Supplementary Note: Stepwise mutation of a nanobody against a NusG-like N-terminal domain

The target is a NusG-like N-terminal domain-containing protein from Bacillota; NusG-family proteins are best known as transcription elongation factors. Its residues are numbered sequentially along the chain shown here: MYVLQCISGKEADVQSEIFSQGYTARVPAAVRIERCGGRWLDRLRVLMPGYVFVDSPMHDDLYHSIKGVDGVIRWLDPGQPVPLYEDELAFIRCITPNNLPLLPLDIETEPCLKVREGPLAGLEHKVVSVDRRLRRIALCISVLGKEHTLTLSAQFN

The binder is a nanobody of 119 residues, also numbered sequentially along its chain rather than by an antibody scheme. The starting design is: EVQLQESGGGLVQAGGSLRLSCAASGRTLILSTMGWFRQAPGKEREFVAEILLVHGRTYYADSVKGRFTISRDNAKNTVYLQMNSLKPEDTAVYYCAAIKLDGDDYAYWGQGTQVTVSS

Folding the sequences together gives this model.
């Protein structure tokens, strides 16, 4: 699995184009519960703006086809695509099940923080903050050895 | 490119029913939400209903709640608006619209289909 940097807001367009070429790409996304005008609304949000994950074996046809896609800036690491570490790859696959967005998490806080079910169950050690008022949690993850914070919506039970 | 095509509009008597369809084509994988808007002559376009394609959660305008039902068929890239107990004030051009992933606003629009409810 390799990482593309793309123009923020173009992640879905890049993923769709990669798919049309017969390759697999993942864009981590989630349903976010957002407060708008005194109401709670569901919106679909990108978790890592500007990042697209190519889940295909690297070869010259793939490299050149994707480099030309509108909205792609570069492969990470610049000059040569570098594969994710195994734990990073496993996490990206975990949060993109069947290329579907994550639903809001189901969280228990008593007696301790627990994700009740879903792909993040058992990953509570990655949680760095909880905001019950905004119905959100933050996770710390790694991509190519660099830390990233993901914000997810949660229901607290 | 995403194209939206409405169908199923027409003339109906008050108290009657219609089902509108909106077929999406092109890059439909980028769509997160589909919805319906309507515009009566001399009035501003108003929200009618929306459905989030990933889990099917729905939202309705108060004026249509309990009478209209939005539904989806993801295999056909199609959403439906079942309109029951129609009133003359439901007369409008009905537009299908869509939001893309990470979008804040409806960016894709159909051409509209006329619904006329007679007294």
């Amino acid at each position: 699995m390799y990482v593309l940097q793309c123009i923020s807001g173009k992640e879905a367009d890049v993923q769709s184009e990669i798919f049309s070429q017969g390759y697999t790409a993942r864009v981590p996304a989630a349903v976010r519960i957002e407060r708008c005008g005194g109401r709670w609304l569901d919106r679909l949000r990108v978790l890592m703006p500007g990042y697209v994950f190519v889940d295909s074996p690297m070869h010259d046809d793939l490299y050149h086809s994707i480099k030309g896609v509108d909205g792609v800036i570069r492969w990470l690491d610049p000059g040569q695509p570098v594969p994710l570490y195994e734990d990073e790859l496993a996490f990206i696959r975990c949060i993109t099940p069947n290329n579907l967005p994550l639903l809001p998490l189901d969280i228990e806080t008593e007696p301790c923080l627990k994700v009740r079910e879903g792909p993040l169950a058992g990953l509570e050690h990655k949680v760095v903050s909880v905001d019950r008022r905004l119905r959100r949690i933050a996770l710390c993850i790694s991509v190519l050895g660099k830390e990233h914070t993901l914000t997810l919506s949660a229901q607290f039970n | 490119e995403v194209q939206l095509q409405e169908s199923g509009g027409g003339l109906v008597q008050a108290g009657g029913s219609l089902r509108l369809s909106c077929a999406a084509s092109g890059r439909t994988l980028i769509l997160s939400t589909m919805g319906w808007f309507r515009q009566a002559p001399g009035k501003e376009r108003e929200f009618v209903a929306e459905i989030l394609l990933v889990h099917g959660r729905t939202y309705y305008a108060d004026s249509v709640k309990g009478r209209f039902t939005i539904s989806r068929d993801n295999a056909k890239n199609t959403v439906y608006l079942q309109m029951n107990s129609l009133k003359p004030e439901d007369t409008a051009v009905y537009y299908c619209a869509a939001i893309k992933l990470d979008g804040d606003d409806y960016a894709y629009w159909g051409q509209g289909t006329q619904v006329t409810v007679s007294s």

All structures and outcomes described here are computed, and no experiment has yet tested any of them.

In the starting model, the nanobody covers a target surface made of a helix (E11 to F19), strands that include A29 to E34 and R39 to V46, and nearby loops with G9, P101 and L103. The surface is strongly charged, with small greasy patches between the charges. From CDR1, R27 forms salt bridges with the target's D13 and E17, I30 rests on A12, and S32 sits against L44. From CDR2, E50 pairs with R43 and R57 with D42, H55 hydrogen-bonds to D42, and Y59 lies on L41 while its side chain bonds to the backbone of D42. From CDR3, K100 pairs with D13 and reaches the backbone of G9, L101 covers A12, L44 and V46, and D104 pairs with R45. D102 and G103 add backbone hydrogen bonds along the L44 to R45 strand. This design is the first baseline.

Round 1 combines the mutations L29S in CDR1 and K100D in CDR3. The pair comes out far behind the baseline in the prediction, and the starting design stays in place. L29 has no steady target contact beforehand, whereas K100 holds D13 and G9. With both changes the model no longer settles on a dependable placement. A plausible reason is that K100D sets a negative charge facing the negative D13, though the pair was not separated.

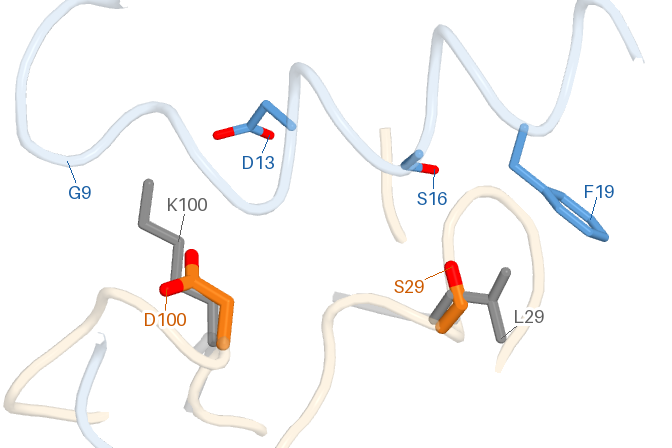
K100D and L29S laid onto the earlier design's pose, near target residues G9, D13, S16 and F19 (old side chains gray, new ones orange, target residues blue). Throughout, dashed lines are the polar contacts of just the one model drawn; the text goes by what most predictions agree on, which may be fewer bonds.

Round 2 brings two CDR2 mutations, L52V and H55N. Predicted affinity rises, and the double mutant becomes the new baseline. L52 rests on V31 beforehand; the smaller V52 touches D42 and L44 only lightly. H55 contacts V31, D42 and L103, while N55 keeps just the hydrogen bond to D42. The contacts lost do not explain the gain, and neither mutation can be credited alone. The result does suggest that the bulk of H55 is dispensable here as long as a polar group still meets D42.

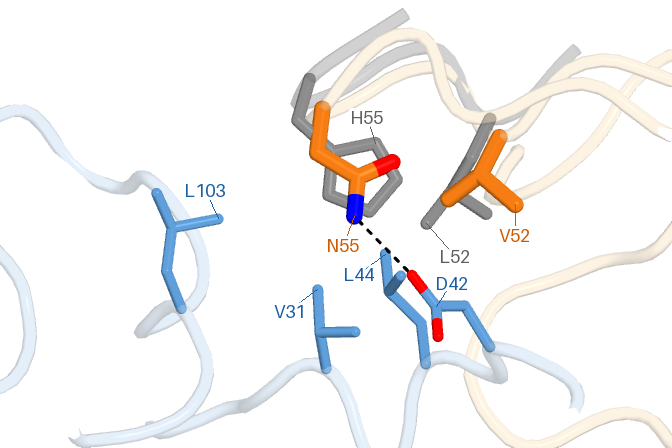
H55N and L52V near target residues V31, D42, L44 and L103.

Round 3 pairs E50L in CDR2 with D102S in CDR3. This combination is expected to reduce affinity greatly, so the baseline does not change. E50 forms a salt bridge with R43. D102 bonds through its backbone to L44 and R45, and its side chain lies on R45 and V46 and bonds to the backbone of V46. The double mutant has no reliable predicted pose in which to look for replacements. The loss of E50's negative charge opposite R43 probably contributes, but the share of each mutation is unknown.

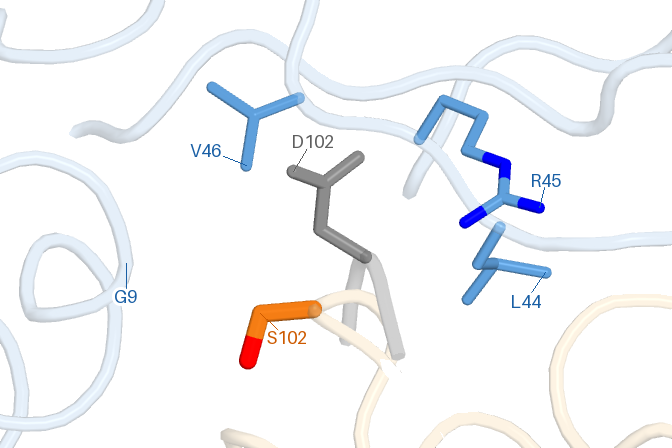
D102S laid onto the earlier design's pose, near target residues G9, L44, R45 and V46.

Round 4 makes a single change in CDR1, S32D. The predicted effect is strongly negative, and the baseline is kept. S32 is a small residue sitting against the target's L44. Once it becomes aspartate, the predicted interface is no longer trustworthy. The likely problem is a full charge placed against a greasy leucine.

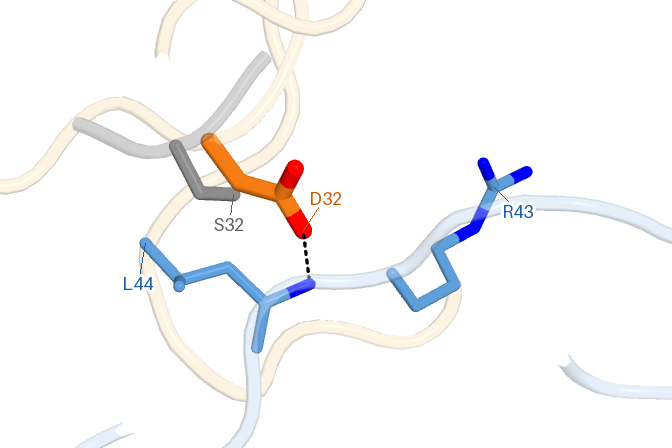
S32D near target residues R43 and L44.

Round 5 tests R57I, in CDR2. It falls far behind in the prediction and is not carried forward. R57 lies against D42 and forms a salt bridge with it. Isoleucine has no charge to offer that aspartate, which probably explains much of the drop, and the modelled complex loses its definition.

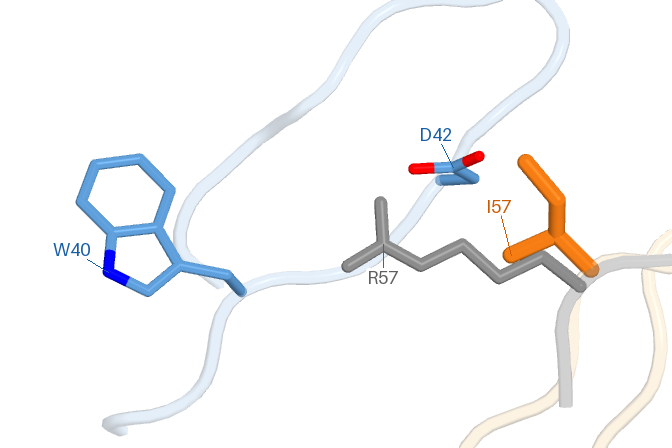
R57I near target residues W40 and D42.

Round 6 replaces one basic residue with another in CDR3, K100R. The mutation is expected to enhance affinity, and R100 joins the baseline. The listed contacts are the same before and after: a side-chain hydrogen bond to the backbone of G9 and a salt bridge with D13. The contacts therefore do not show where the gain comes from. One possibility is that arginine, which has more hydrogen-bonding groups than lysine, serves both partners better.

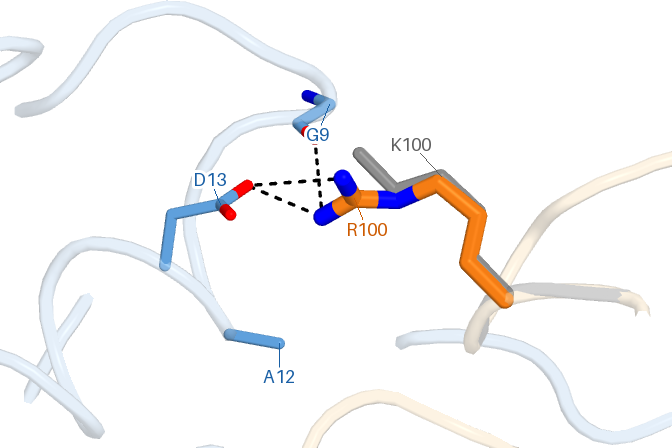
K100R near target residues G9, A12 and D13.

Round 7 returns to the same position with R100H. Predicted affinity falls sharply, and R100 remains. Histidine keeps no steady contact with the target, so both the G9 bond and the D13 salt bridge disappear. Contacts elsewhere go too: R27 with E17, V54 with L44, and L101 with A29. Histidine is shorter than arginine and usually mostly uncharged at neutral pH, which makes it a poor substitute beside D13.

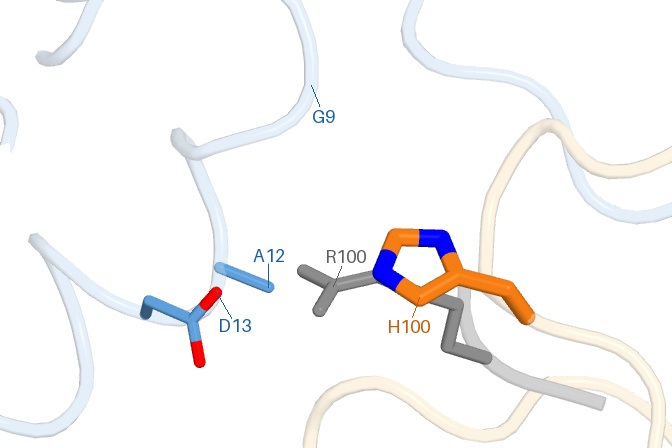
R100H near target residues G9, A12 and D13.

Round 8 joins two CDR2 mutations, E50R and Y59F. The prediction puts the pair far behind, and the baseline stands. E50 pairs with R43, and Y59 both covers L41 and bonds to the backbone of D42. E50R would bring a positive charge up to a positive arginine, while Y59F removes the hydroxyl that makes the hydrogen bond. Either could do harm, and the model, which gives no dependable pose, cannot apportion the loss.

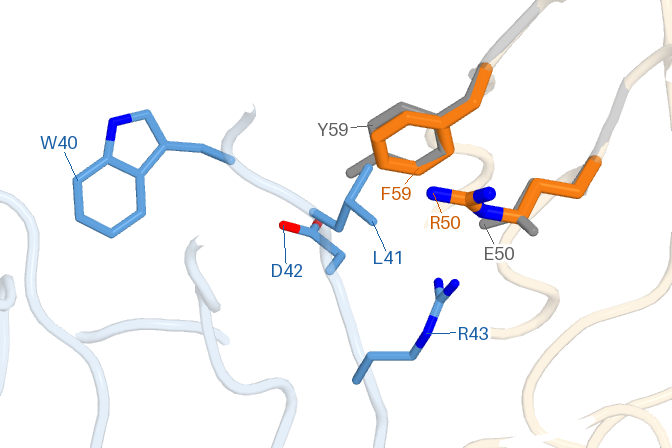
Y59F and E50R laid onto the earlier design's pose, near target residues W40, L41, D42 and R43.

Round 9 changes N55 to glutamate, N55E, in CDR2. The outcome is a large predicted loss, and N55 is retained. N55 is neutral and hydrogen-bonds to D42. Glutamate carries a negative charge towards the same negative residue, and repulsion is the simplest explanation for an interface that the model can no longer place with confidence.

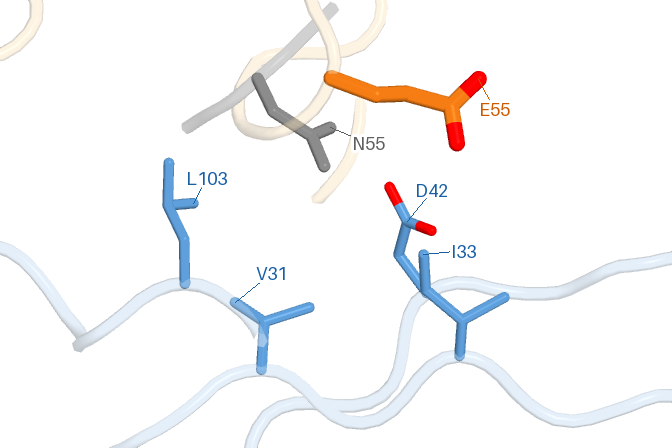
N55E near target residues V31, I33, D42 and L103.

Round 10 tries a neutral polar residue in CDR3, R100Q. It comes out behind in the prediction, though not as far as R100H did, and the baseline is unchanged. Q100 makes no steady contact in place of the bonds to G9 and D13. S32 gains a hydrogen bond to the backbone of L44, but R27 loses its salt bridge with D13, V54 its contact with L44, and L101 its contact with A12. Glutamine is polar but has no charge, which fits the idea that D13 calls for a positive partner.

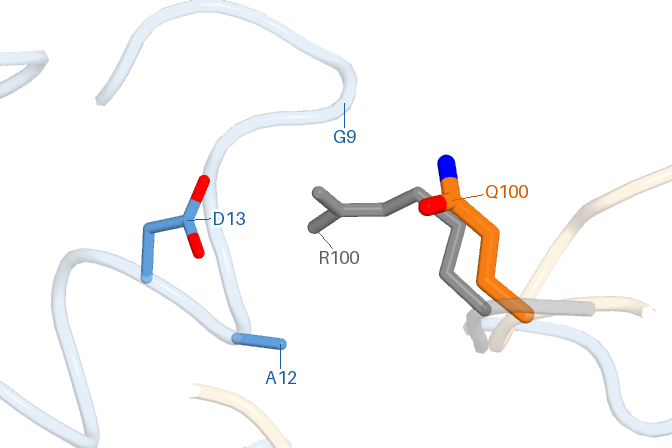
R100Q near target residues G9, A12 and D13.

Round 11 introduces a new charge in CDR1, I30R. Predicted affinity falls, and I30 stays. At the position itself the contacts look richer: I30 touches only A12, while R30 touches A12 and D13 and forms a salt bridge with D13. Elsewhere, R100 loses its bond to the backbone of G9, L101 leaves A12, and V54 leaves L44. D13 already has basic partners in the baseline, so another arginine may disturb more than it adds.

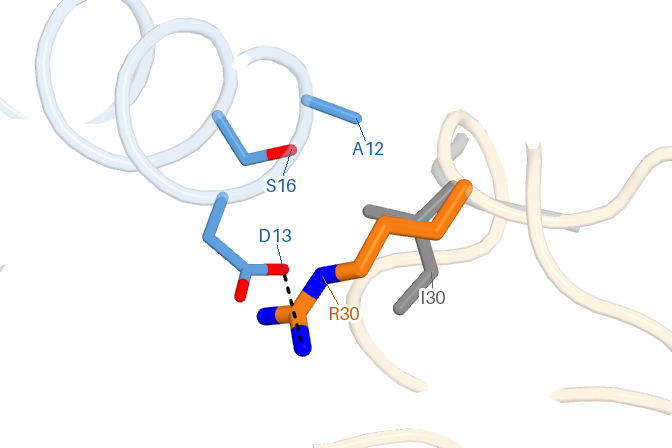
I30R near target residues A12, D13 and S16.

Round 12 combines V52Y in CDR2 with L101E in CDR3. Together they are expected to reduce affinity greatly, and neither is adopted. V52 rests on D42, and L101 covers A12, A29, L44 and V46. The double mutant has no well-defined interface. A charged glutamate is badly suited to that greasy patch, and tyrosine is much bulkier than valine, but the two effects cannot be separated.

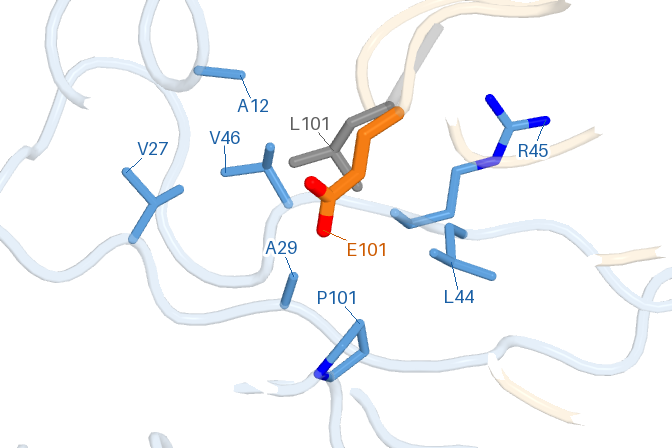
L101E laid onto the earlier design's pose, near target residues A12, V27, A29, L44, R45, V46 and P101.

Round 13 makes two CDR3 mutations, I99L and D102G. The prediction is essentially level with the baseline, which is kept. L99 rests more firmly on R43 than I99 does. G102 gives up the side-chain contacts with R45 and V46 but keeps the backbone hydrogen bonds to L44 and R45. Those preserved backbone bonds may be why so little changes, although a gain from L99 could be hiding a small loss at 102.

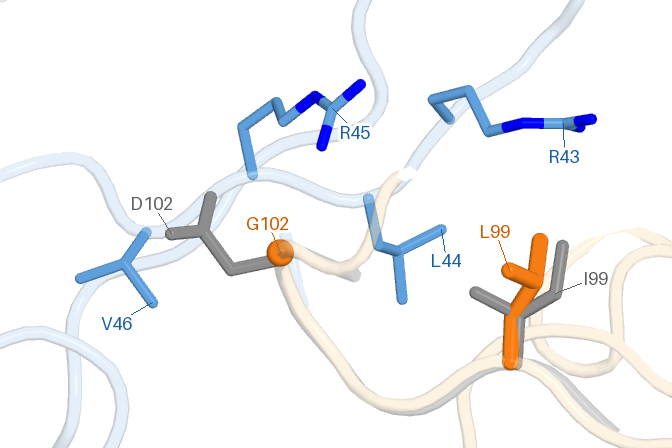
D102G and I99L near target residues R43, L44, R45 and V46.

Round 14 puts an aromatic residue in CDR2, R57Y. Predicted affinity drops steeply, and R57 remains. R57 lies against D42, and the tyrosine variant has no pose the model can support. Like isoleucine before it, tyrosine lacks the positive charge that suits D42, and its ring does not make up for that.

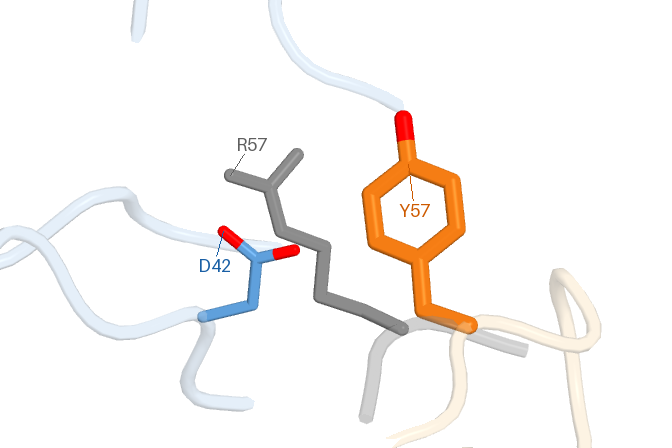
R57Y near target residue D42.

Round 15 swaps one greasy side chain for another in CDR3, L101I. The mutation comes out ahead in the prediction and enters the baseline. I101 keeps L44 and V46 but gives up A12 and A29, and V54 loses its contact with L44. Fewer contacts accompany a better prediction, so the contacts do not explain the gain. What is clear is that the side chain stays hydrophobic against a hydrophobic patch.

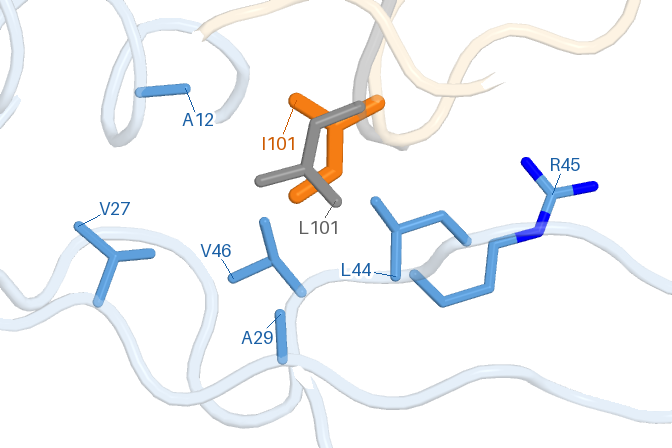
L101I near target residues A12, V27, A29, L44, R45 and V46.

Round 16 pairs E50K in CDR2 with D104S in CDR3. The predicted effect is strongly negative, and the baseline holds. E50 forms a salt bridge with R43, and D104 forms one with R45 despite lying near the like-charged E34. Together the mutations remove both negative charges and place a lysine near R43, which probably accounts for the lost interface, in proportions that remain unknown.

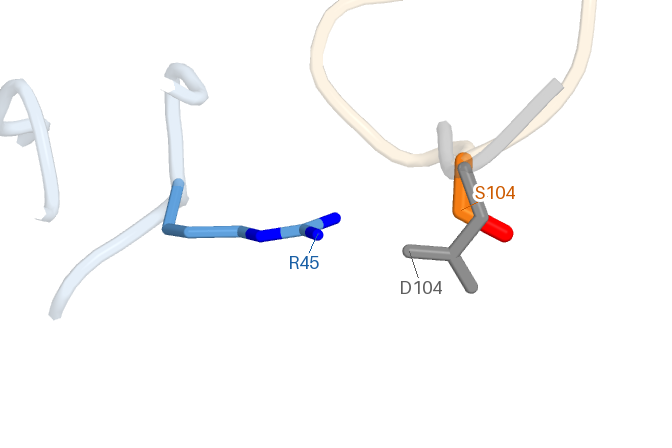
D104S laid onto the earlier design's pose, near target residue R45.

The best design is therefore the baseline left by round 15, which carries L52V, H55N, K100R and L101I. Its predicted affinity is far above that of the starting design, and its modelled interface is well defined. Its sequence is: EVQLQESGGGLVQAGGSLRLSCAASGRTLILSTMGWFRQAPGKEREFVAEIVLVNGRTYYADSVKGRFTISRDNAKNTVYLQMNSLKPEDTAVYYCAAIRIDGDDYAYWGQGTQVTVSS

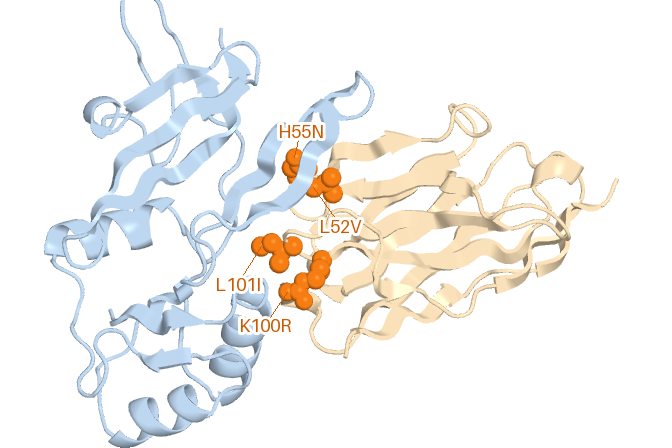
The whole final complex, with the target in pale blue, the binder in pale orange and the side chains that differ from the start as orange spheres.

Taken together, the predictions favor a binder that answers this target's charges one by one. Position 100 wants a long, positive side chain for D13 and G9: arginine is best, and histidine and glutamine both lose. Position 57 wants arginine beside D42, since isoleucine and tyrosine both fail. Position 55 suits a neutral polar residue such as asparagine, not an acid. Position 50 appears to need its glutamate opposite R43; leucine, arginine and lysine all accompany large losses, though always with a second mutation. D104 and Y59 are best kept for similar reasons, with the same doubt. Position 101 wants a hydrophobic side chain, with isoleucine ahead of leucine, and glutamate is a likely mistake. Position 32 should stay small and uncharged against L44, and position 30 is better greasy than basic, even with D13 close by. Position 52 accepts valine, while tyrosine is suspect. At 102 the backbone bonds seem to matter more than the side chain, since glycine is tolerated alongside I99L; the failure of serine came together with E50L and cannot be pinned on it. Above all, the predictions advise against placing like charges face to face, and against judging a mutation by its number of contacts alone.